# Mutating a minibinder against dynein axonemal light chain 1

The starting design was a 90-residue minibinder against dynein axonemal light chain 1, part of the motor machinery of cilia.

Target sequence: MKKLKILYMSNNLVKDWTEFVKLADLLCLEDLVFVGNPLEEKHFAENNWIEEATKRVPKLKKLDGTPVIKEDEEEEN

Starting design: PNRIIAFNDDFDSIEEGKNAIYLLKNEFDFLVSLYRAGIRPEKMKRIITAAYYLMESVFEEVDDQFPNEVSEPRRIADSMRDTLEIVLNQ

Computed backbone of the complex, before any changes:
Amino acid sequence: MKKLKILYMSNNLVKDWTEFVKLADLLCLEDLVFVGNPLEEKHFAENNWIEEATKRVPKLKKLDGTPVIKEDEEEEN
Amino acid sequence: PNRIIAFNDDFDSIEEGKNAIYLLKNEFDFLVSLYRAGIRPEKMKRIITAAYYLMESVFEEVDDQFPNEVSEPRRIADSMRDTLEIVLNQ
Repeated sequence: MKKLKILYMSNNLVKDWTEFVKLADLLCLEDLVFVGNPLEEKHFAENNWIEEATKRVPKLKKLDGTPVIKEDEEEEN
Repeated sequence: PNRIIAFNDDFDSIEEGKNAIYLLKNEFDFLVSLYRAGIRPEKMKRIITAAYYLMESVFEEVDDQFPNEVSEPRRIADSMRDTLEIVLNQ
């Protein structure tokens, strides 16, 4: 399996969660920059991008340059 | 343009680490050029900021693996930080 840890894909055309959740298949992925995709822009405007993205790829330690991962996510269950 | 840049943090050589830093520098410079041309400047600021913090993470990994070989990478990272500060103050 790939040991990809760091992924930059800003300014792409990802607009729905079905493509985004495939990033969870990258078992070592920890640092993602996704700013500028339509999906991110929608949820950034709704003030929930970090929350929604980290629910779907919970291994992320950084998202869009910010350490984001909650160590204790009560709302998940 | 669509760009994907991807690495693990386990570089086989300093050359691989430098190449990762060059790729991030090139992308950062491209974003700055879009910002200065007035192309979606608030969006570009957000991406420029995120790209710099990614460079910071990559630099730390390269420095960890090759601590006596990072003078050029450090100069690149410092230059990017200086540019980011200018962009953020506009």

The binder's first strand paired with a target strand, with Ile5 and Phe7 forming backbone hydrogen bonds to the target's Lys5, Ile6 and Tyr8. Its second helix laid Ile47, Ala50, Leu54 and Val58 across a hydrophobic patch formed by target Ile6, Tyr8, Val33 and Val35. Salt bridges flanked the patch.

All structures and outcomes here were computed rather than measured, and reflect how a structure prediction model judged each variant's interface. Each mutation was made in the binder and compared with the running best, initially the starting design.

## Ala50→Trp

Ala50→Trp was predicted to be very harmful. The alanine, in the second helix, sat against target Val33 and Asp64, and with tryptophan the model could not place the binder reliably. A large ring system probably did not fit a space suited to a methyl group.

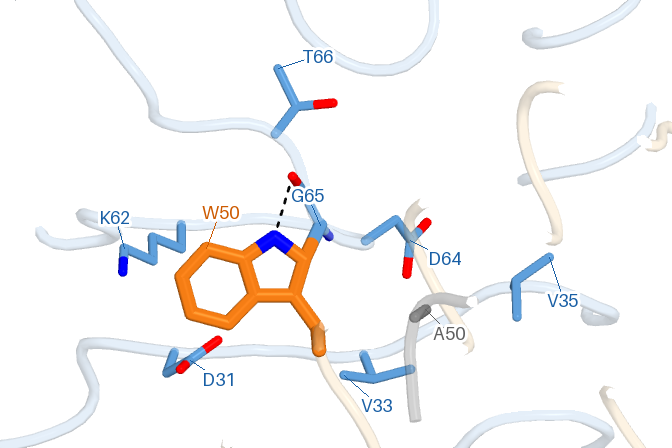
Ala50→Trp near target Val33 and Asp64, with the old side chain gray, the new one orange and target residues blue. Each close-up shows one of several predicted models, with close polar atoms joined by dashes; the description keeps to bonds found in a majority of the models.

## Ile47→Ser

The model judged Ile47→Ser harmless, but no improvement. Isoleucine rested on target Val35, whereas serine only grazed target Ser10, Asn11 and Val35. This second-helix position apparently depended little on hydrophobic bulk. The starting design remained the running best.

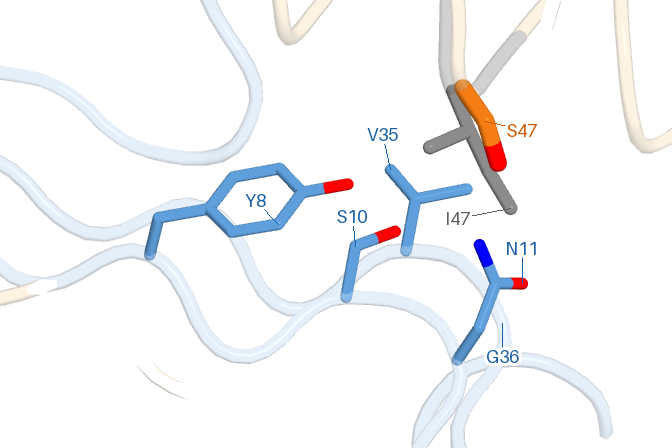
Ile47→Ser beside target Ser10, Asn11 and Val35.

## Asn8→Asp

Asn8→Asp left predicted binding about the same and was not kept. Both versions of this strand residue lay against target Lys3. The added negative charge formed no salt bridge, a reminder that neighboring opposite charges need not pair.

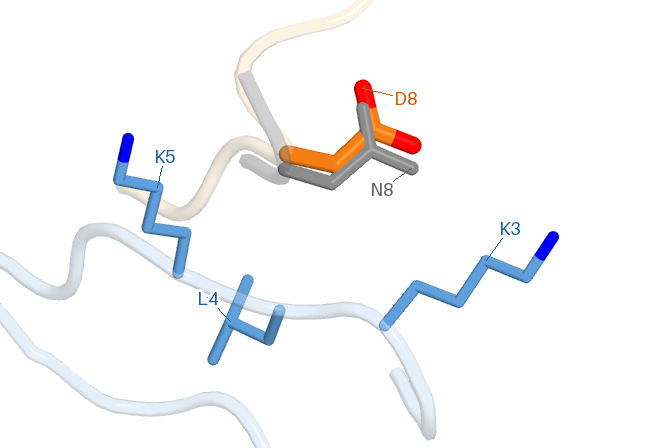
Asn8→Asp with target Lys3, Leu4 and Lys5.

## Glu27→Phe

With Glu27→Phe, the design was far less likely to bind, by the model. The glutamate, in the first helix, both touched and hydrogen-bonded to target Tyr8. The variant had no dependable bound arrangement, so the cause is uncertain, but phenylalanine is bulkier and cannot make that hydrogen bond.

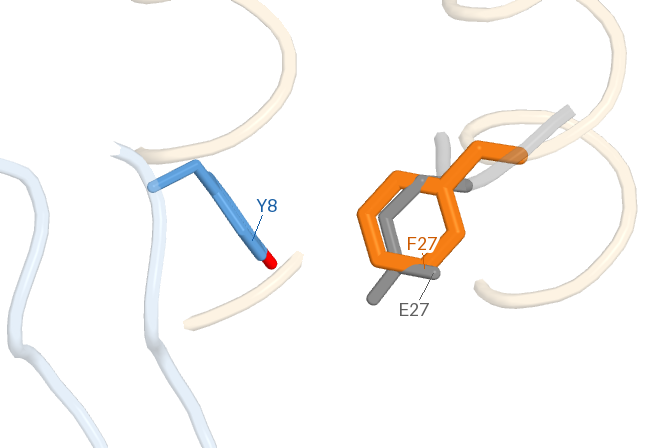
Glu27→Phe next to target Tyr8.

## Arg40→Glu

The charge reversal Arg40→Glu was predicted to be harmless, though it brought no gain and was not retained. This loop residue's salt bridge with target Glu41 gave way to two neighboring negative charges, and binder Lys43 lost its hydrogen bond to the backbone of target Gly36. The tolerance suggests that these interactions contributed little.

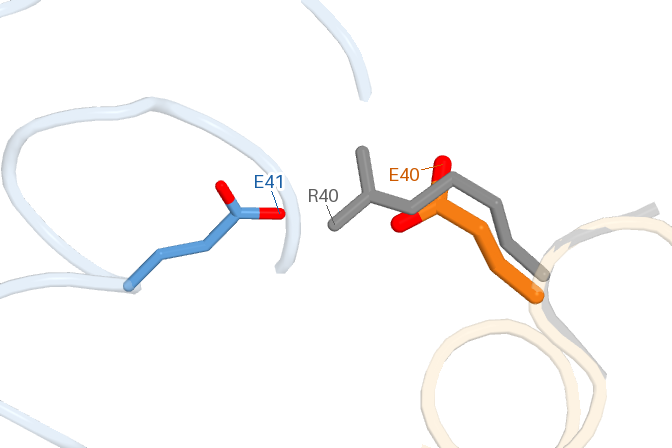
Arg40→Glu alongside target Glu41.

## Leu54→Trp

Leu54→Trp was strongly harmful in the prediction. Leucine reached from the second helix onto target Ile6, Tyr8 and Val33, the middle of the hydrophobic patch. With tryptophan, no convincing complex emerged. Although also hydrophobic, it was probably too large to let the helix settle.

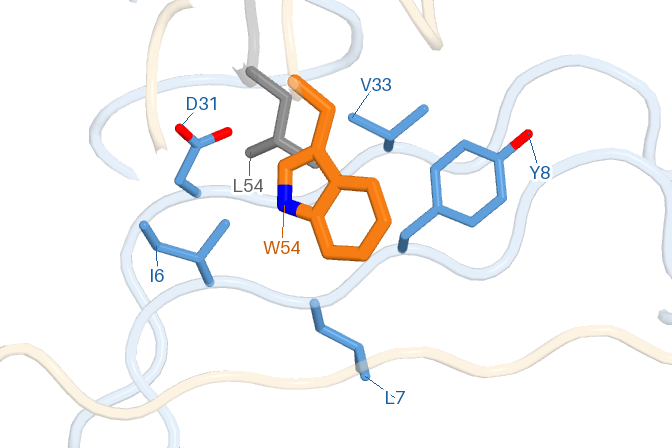
Leu54→Trp among target Ile6, Tyr8 and Val33.

## Ile5→Tyr

Ile5→Tyr made the design neither more nor less likely to bind, by the model. Either strand residue leaned on target Tyr8 and paired with its backbone. Elsewhere, binder Lys43 gained a hydrogen bond to target Asn11, and binder Glu61 settled against target Lys5. The running best was still the starting design.

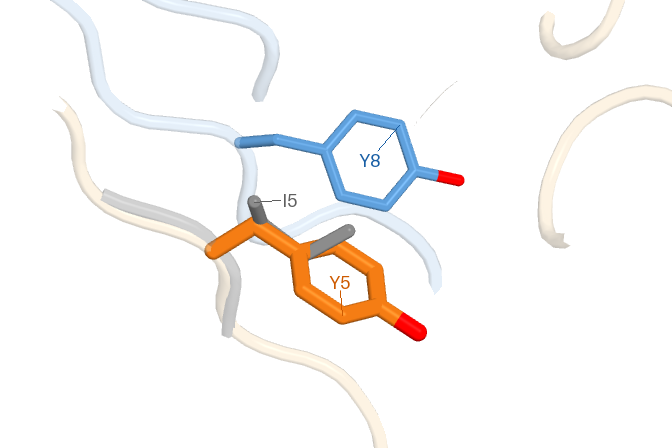
Ile5→Tyr beside target Tyr8.

## Glu61→Ile

Glu61→Ile was predicted to be helpful and became the running best. This second-helix position gave up a salt bridge with target Lys5, and isoleucine merely brushed target Lys5 and Ile6. Hydrogen bonds appeared elsewhere, joining binder Asn8 to the backbone of target Leu4, binder Lys43 to target Asn11, and the backbone of binder Tyr53 to target Lys62. The benefit may therefore have come from a subtle reseating of the binder.

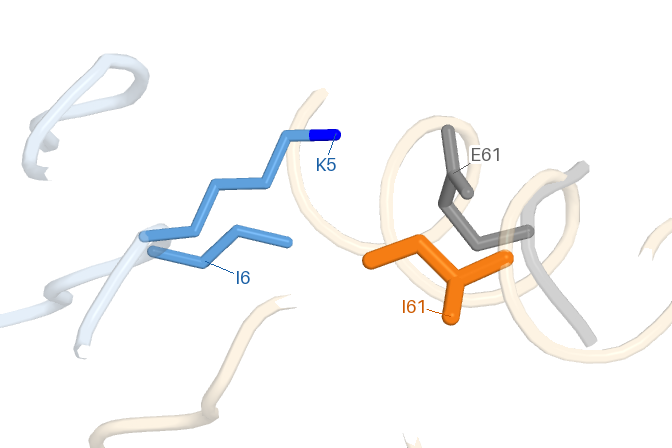
Glu61→Ile near target Lys5 and Ile6.

## Asp10→Glu

Adding Asp10→Glu made binding more likely, by the model, and the mutation was carried forward. Aspartate in this loop had no consistent contact with the target, while glutamate lay against target Lys2. Its extra methylene group plausibly supplied the reach while preserving a charge compatible with lysine.

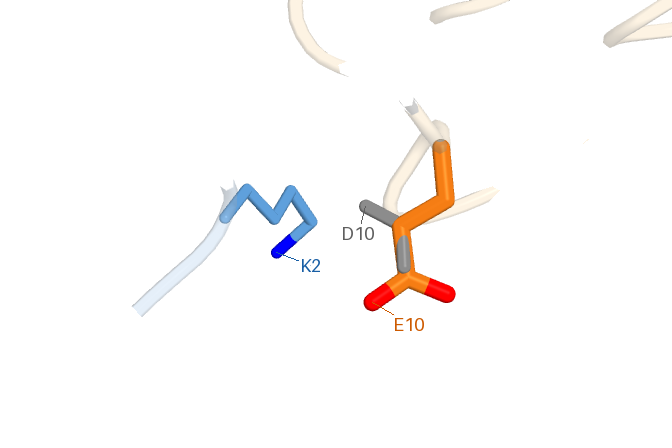
Asp10→Glu with target Lys2.

## Ser57→Glu

The model rated Ser57→Glu as very harmful. Serine, in the second helix, hydrogen-bonded to target Asp31 and Lys62. Glutamate formed salt bridges with target Lys5 and Lys62 and touched target Ile6, but brought its negative charge close to target Asp31. Binder Tyr53 also lost its bond to target Lys62, and binder Val58 came off target Ile6. Repulsion and crowding probably outweighed the new salt bridges.

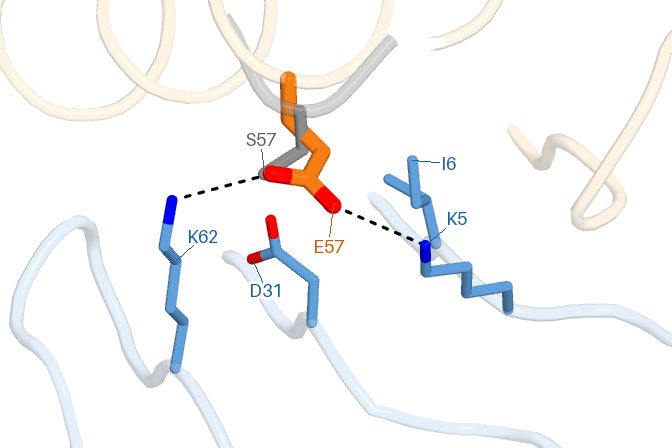
Ser57→Glu among target Lys5, Ile6, Asp31 and Lys62.

## Ile47→Ser, with Glu10 and Ile61

On the updated running best, Ile47→Ser was again predicted to be harmless, without benefit. Isoleucine's packing against target Ser10 and Val35 dwindled to glancing contacts, and binder Lys43 lost its salt bridge with target Glu41. Neither loss seemed to matter much, and isoleucine stayed.

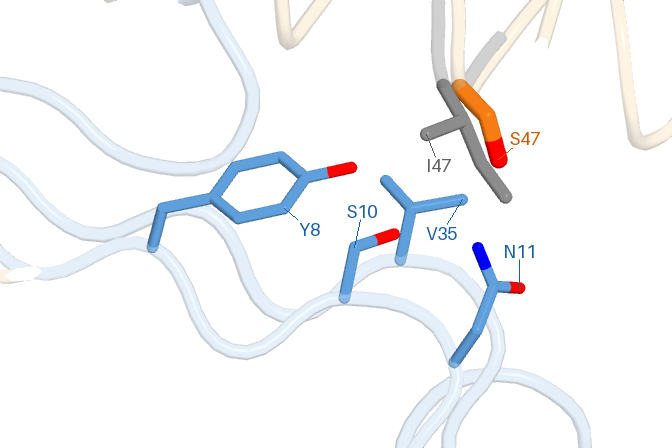
Ile47→Ser near target Tyr8, Ser10, Asn11 and Val35.

## Ile5→Tyr, with Glu10 and Ile61

In this background, Ile5→Tyr was predicted to be helpful and joined the running best. Backbone pairing and side-chain contact with target Tyr8 persisted, and binder Asp9 gained packing against target Lys3. These contacts do not clearly explain why a previously neutral mutation now helped, but its value evidently depended on the surrounding sequence.

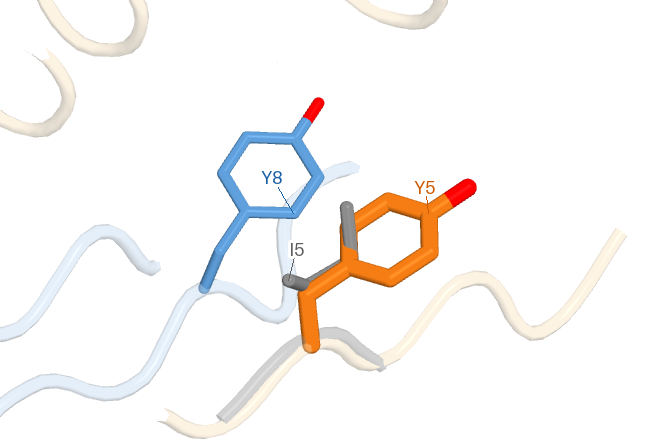
Ile5→Tyr shown with target Tyr8.

## Phe7→Tyr

Phe7→Tyr lowered the modelled likelihood of binding. The strand kept its backbone bonds to target Lys5 and Ile6, and the ring still rested on that isoleucine, now joined by binder Ser57. The contacts offer no clear cause, although the added hydroxyl may have been poorly accommodated.

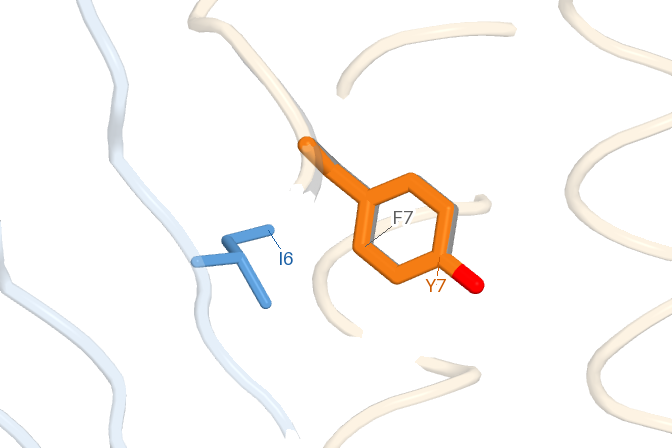
Phe7→Tyr next to target Ile6.

## Leu54→Pro

Leu54→Pro was harmful, according to the model. Proline retained contact with target Tyr8 and Val33 but lost target Ile6. Nearby packing shifted: binder Ala50 moved from target Val33 to Val35, binder Ile47 left target Val35, and binder Ala51 met target Tyr8. Proline is shorter than leucine and lacks a backbone amide hydrogen, so it probably both underfilled the site and distorted the helix.

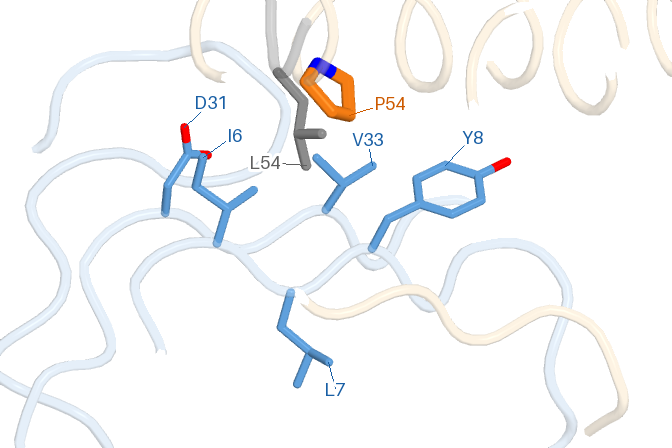
Leu54→Pro with target Ile6, Tyr8 and Val33.

## Ala6→Val

The Ala6→Val variant was less likely to bind, by the model. Both strand residues touched target Leu4, but binder Val58 lost contact with target Ile6, while binder Lys43 gained packing against target Glu41. The branched side chain may have nudged the binder out of its preferred seating.

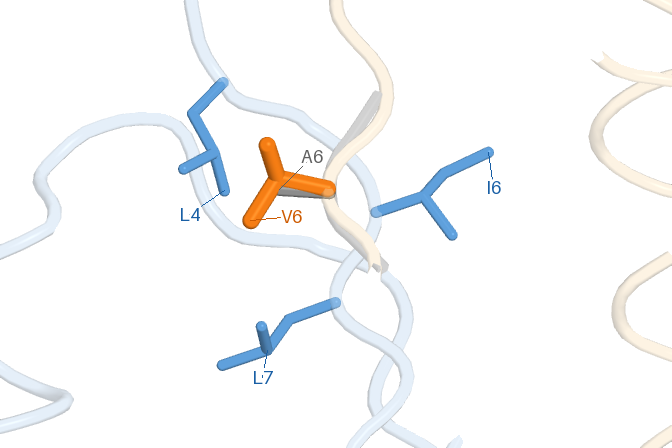
Ala6→Val near target Leu4, Ile6 and Leu7.

## Lys43→Tyr

Lys43→Tyr was predicted to be harmful. Lysine, early in the second helix, hydrogen-bonded to target Asn11, lay on target Gly36 and formed a salt bridge with target Glu41. Tyrosine kept the Asn11 and Gly36 interactions and added a bond to the glycine's backbone, but lost touch with Glu41. Its rigid ring may have fitted this spot less well than an aliphatic chain.

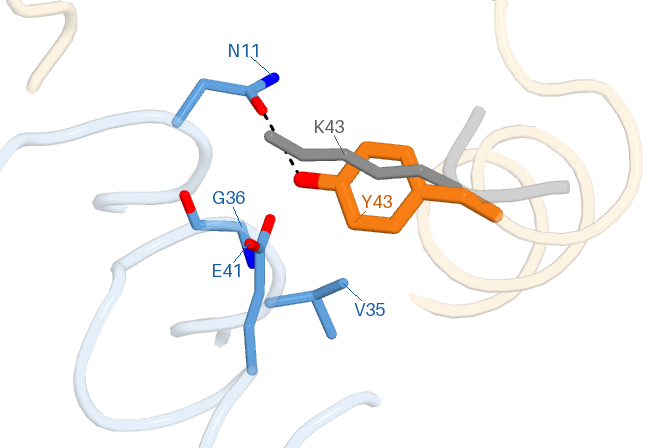
Lys43→Tyr beside target Asn11, Gly36 and Glu41.

## Asp9→Ser

With Asp9→Ser, the model found binding less likely. Serine preserved this loop's backbone pairing with target Lys3 and its contact with target Lys5. However, aspartate's side-chain hydrogen bond to the Lys3 backbone and its packing against that residue disappeared. Losing these, along with a negative charge beside a lysine-rich segment, probably loosened the loop's hold.

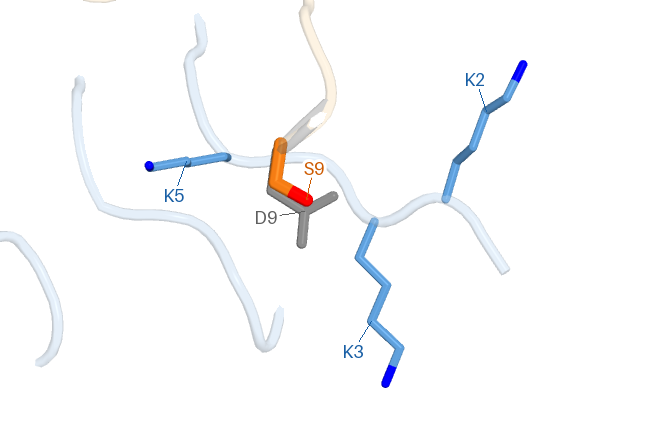
Asp9→Ser among target Lys2, Lys3 and Lys5.

## Lys43→Leu

Lys43→Leu came out as helpful in the prediction and became the running best. Leucine gave up the hydrogen bond to target Asn11 and the salt bridge with target Glu41, instead nestling against target Gly36 and Glu41. Taken with the tyrosine variant, this suggests that a compact aliphatic fit mattered more here than polar bonds.

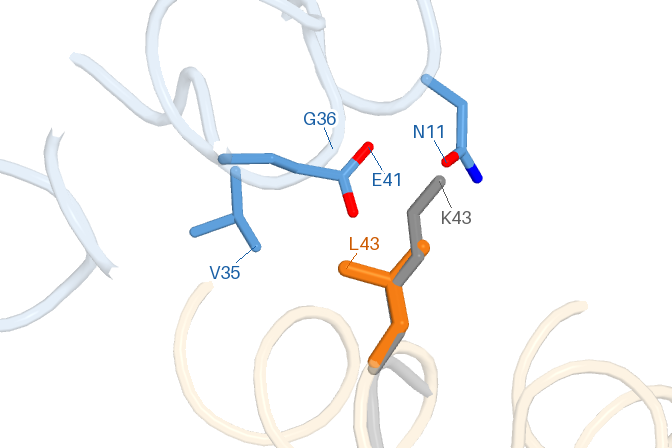
Lys43→Leu with target Asn11, Gly36 and Glu41.

## Ala50→His

Ala50→His made the design much less likely to bind, by the model. Histidine kept the contacts with target Val33 and Asp64 and hydrogen-bonded to the latter's backbone. Yet binder Tyr53 separated from target Gly65, and binder Asn2 from target Asn12. As with tryptophan, the likely problem was excess bulk where the helix approached the target closely.

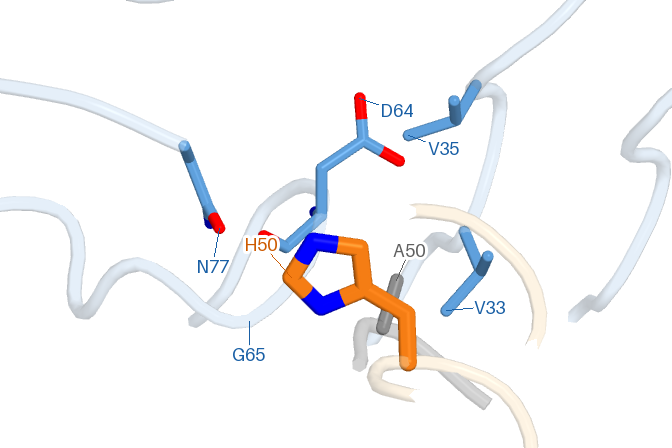
Ala50→His near target Val33, Asp64 and Gly65.

## Ile5→Tyr, Asp10→Glu, Lys43→Leu and Glu61→Ile together

The best design overall carried these four mutations. By the model, it was far more likely to bind than the starting design, and its interface was predicted with confidence.

Final design: PNRIYAFNDEFDSIEEGKNAIYLLKNEFDFLVSLYRAGIRPELMKRIITAAYYLMESVFEIVDDQFPNEVSEPRRIADSMRDTLEIVLNQ

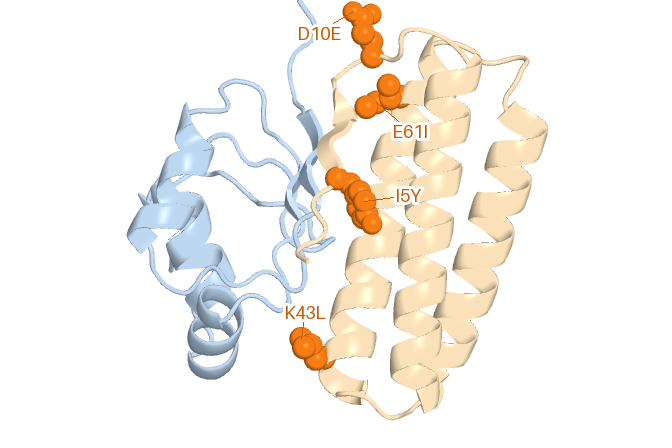
The final complex, with the target pale blue, the binder pale orange and the side chains that differ from the start as orange spheres.

## What this target wants from a binder

The predictions favor a binder strand paired with the target's Lys5 to Tyr8 segment, beside a helix fitted closely over the hydrophobic patch. On the binder's strand, they favor small Ala6, Phe7 without an added hydroxyl and, once Glu10 and Ile61 are present, Tyr5. In the following loop, acidic Asp9 and Glu10 suit the target's lysine-rich amino terminus.

In the binder's helices, the preferred residues are small Ala50, medium-sized hydrophobic Leu54, small polar Ser57, and Glu27 as a hydrogen-bond partner for target Tyr8. Aliphatic Leu43 and Ile61 are favored over the charged residues they replaced, while binder positions 8, 40 and 47 tolerated the substitutions tried.

The predictions argue most strongly against bulky rings at binder positions 27, 50 and 54, and against glutamate at 57, beside target Asp31. They also disfavor proline at binder position 54 and tyrosine at 43. Across these variants, close fit appeared to be a better guide to predicted binding than added hydrogen bonds or salt bridges.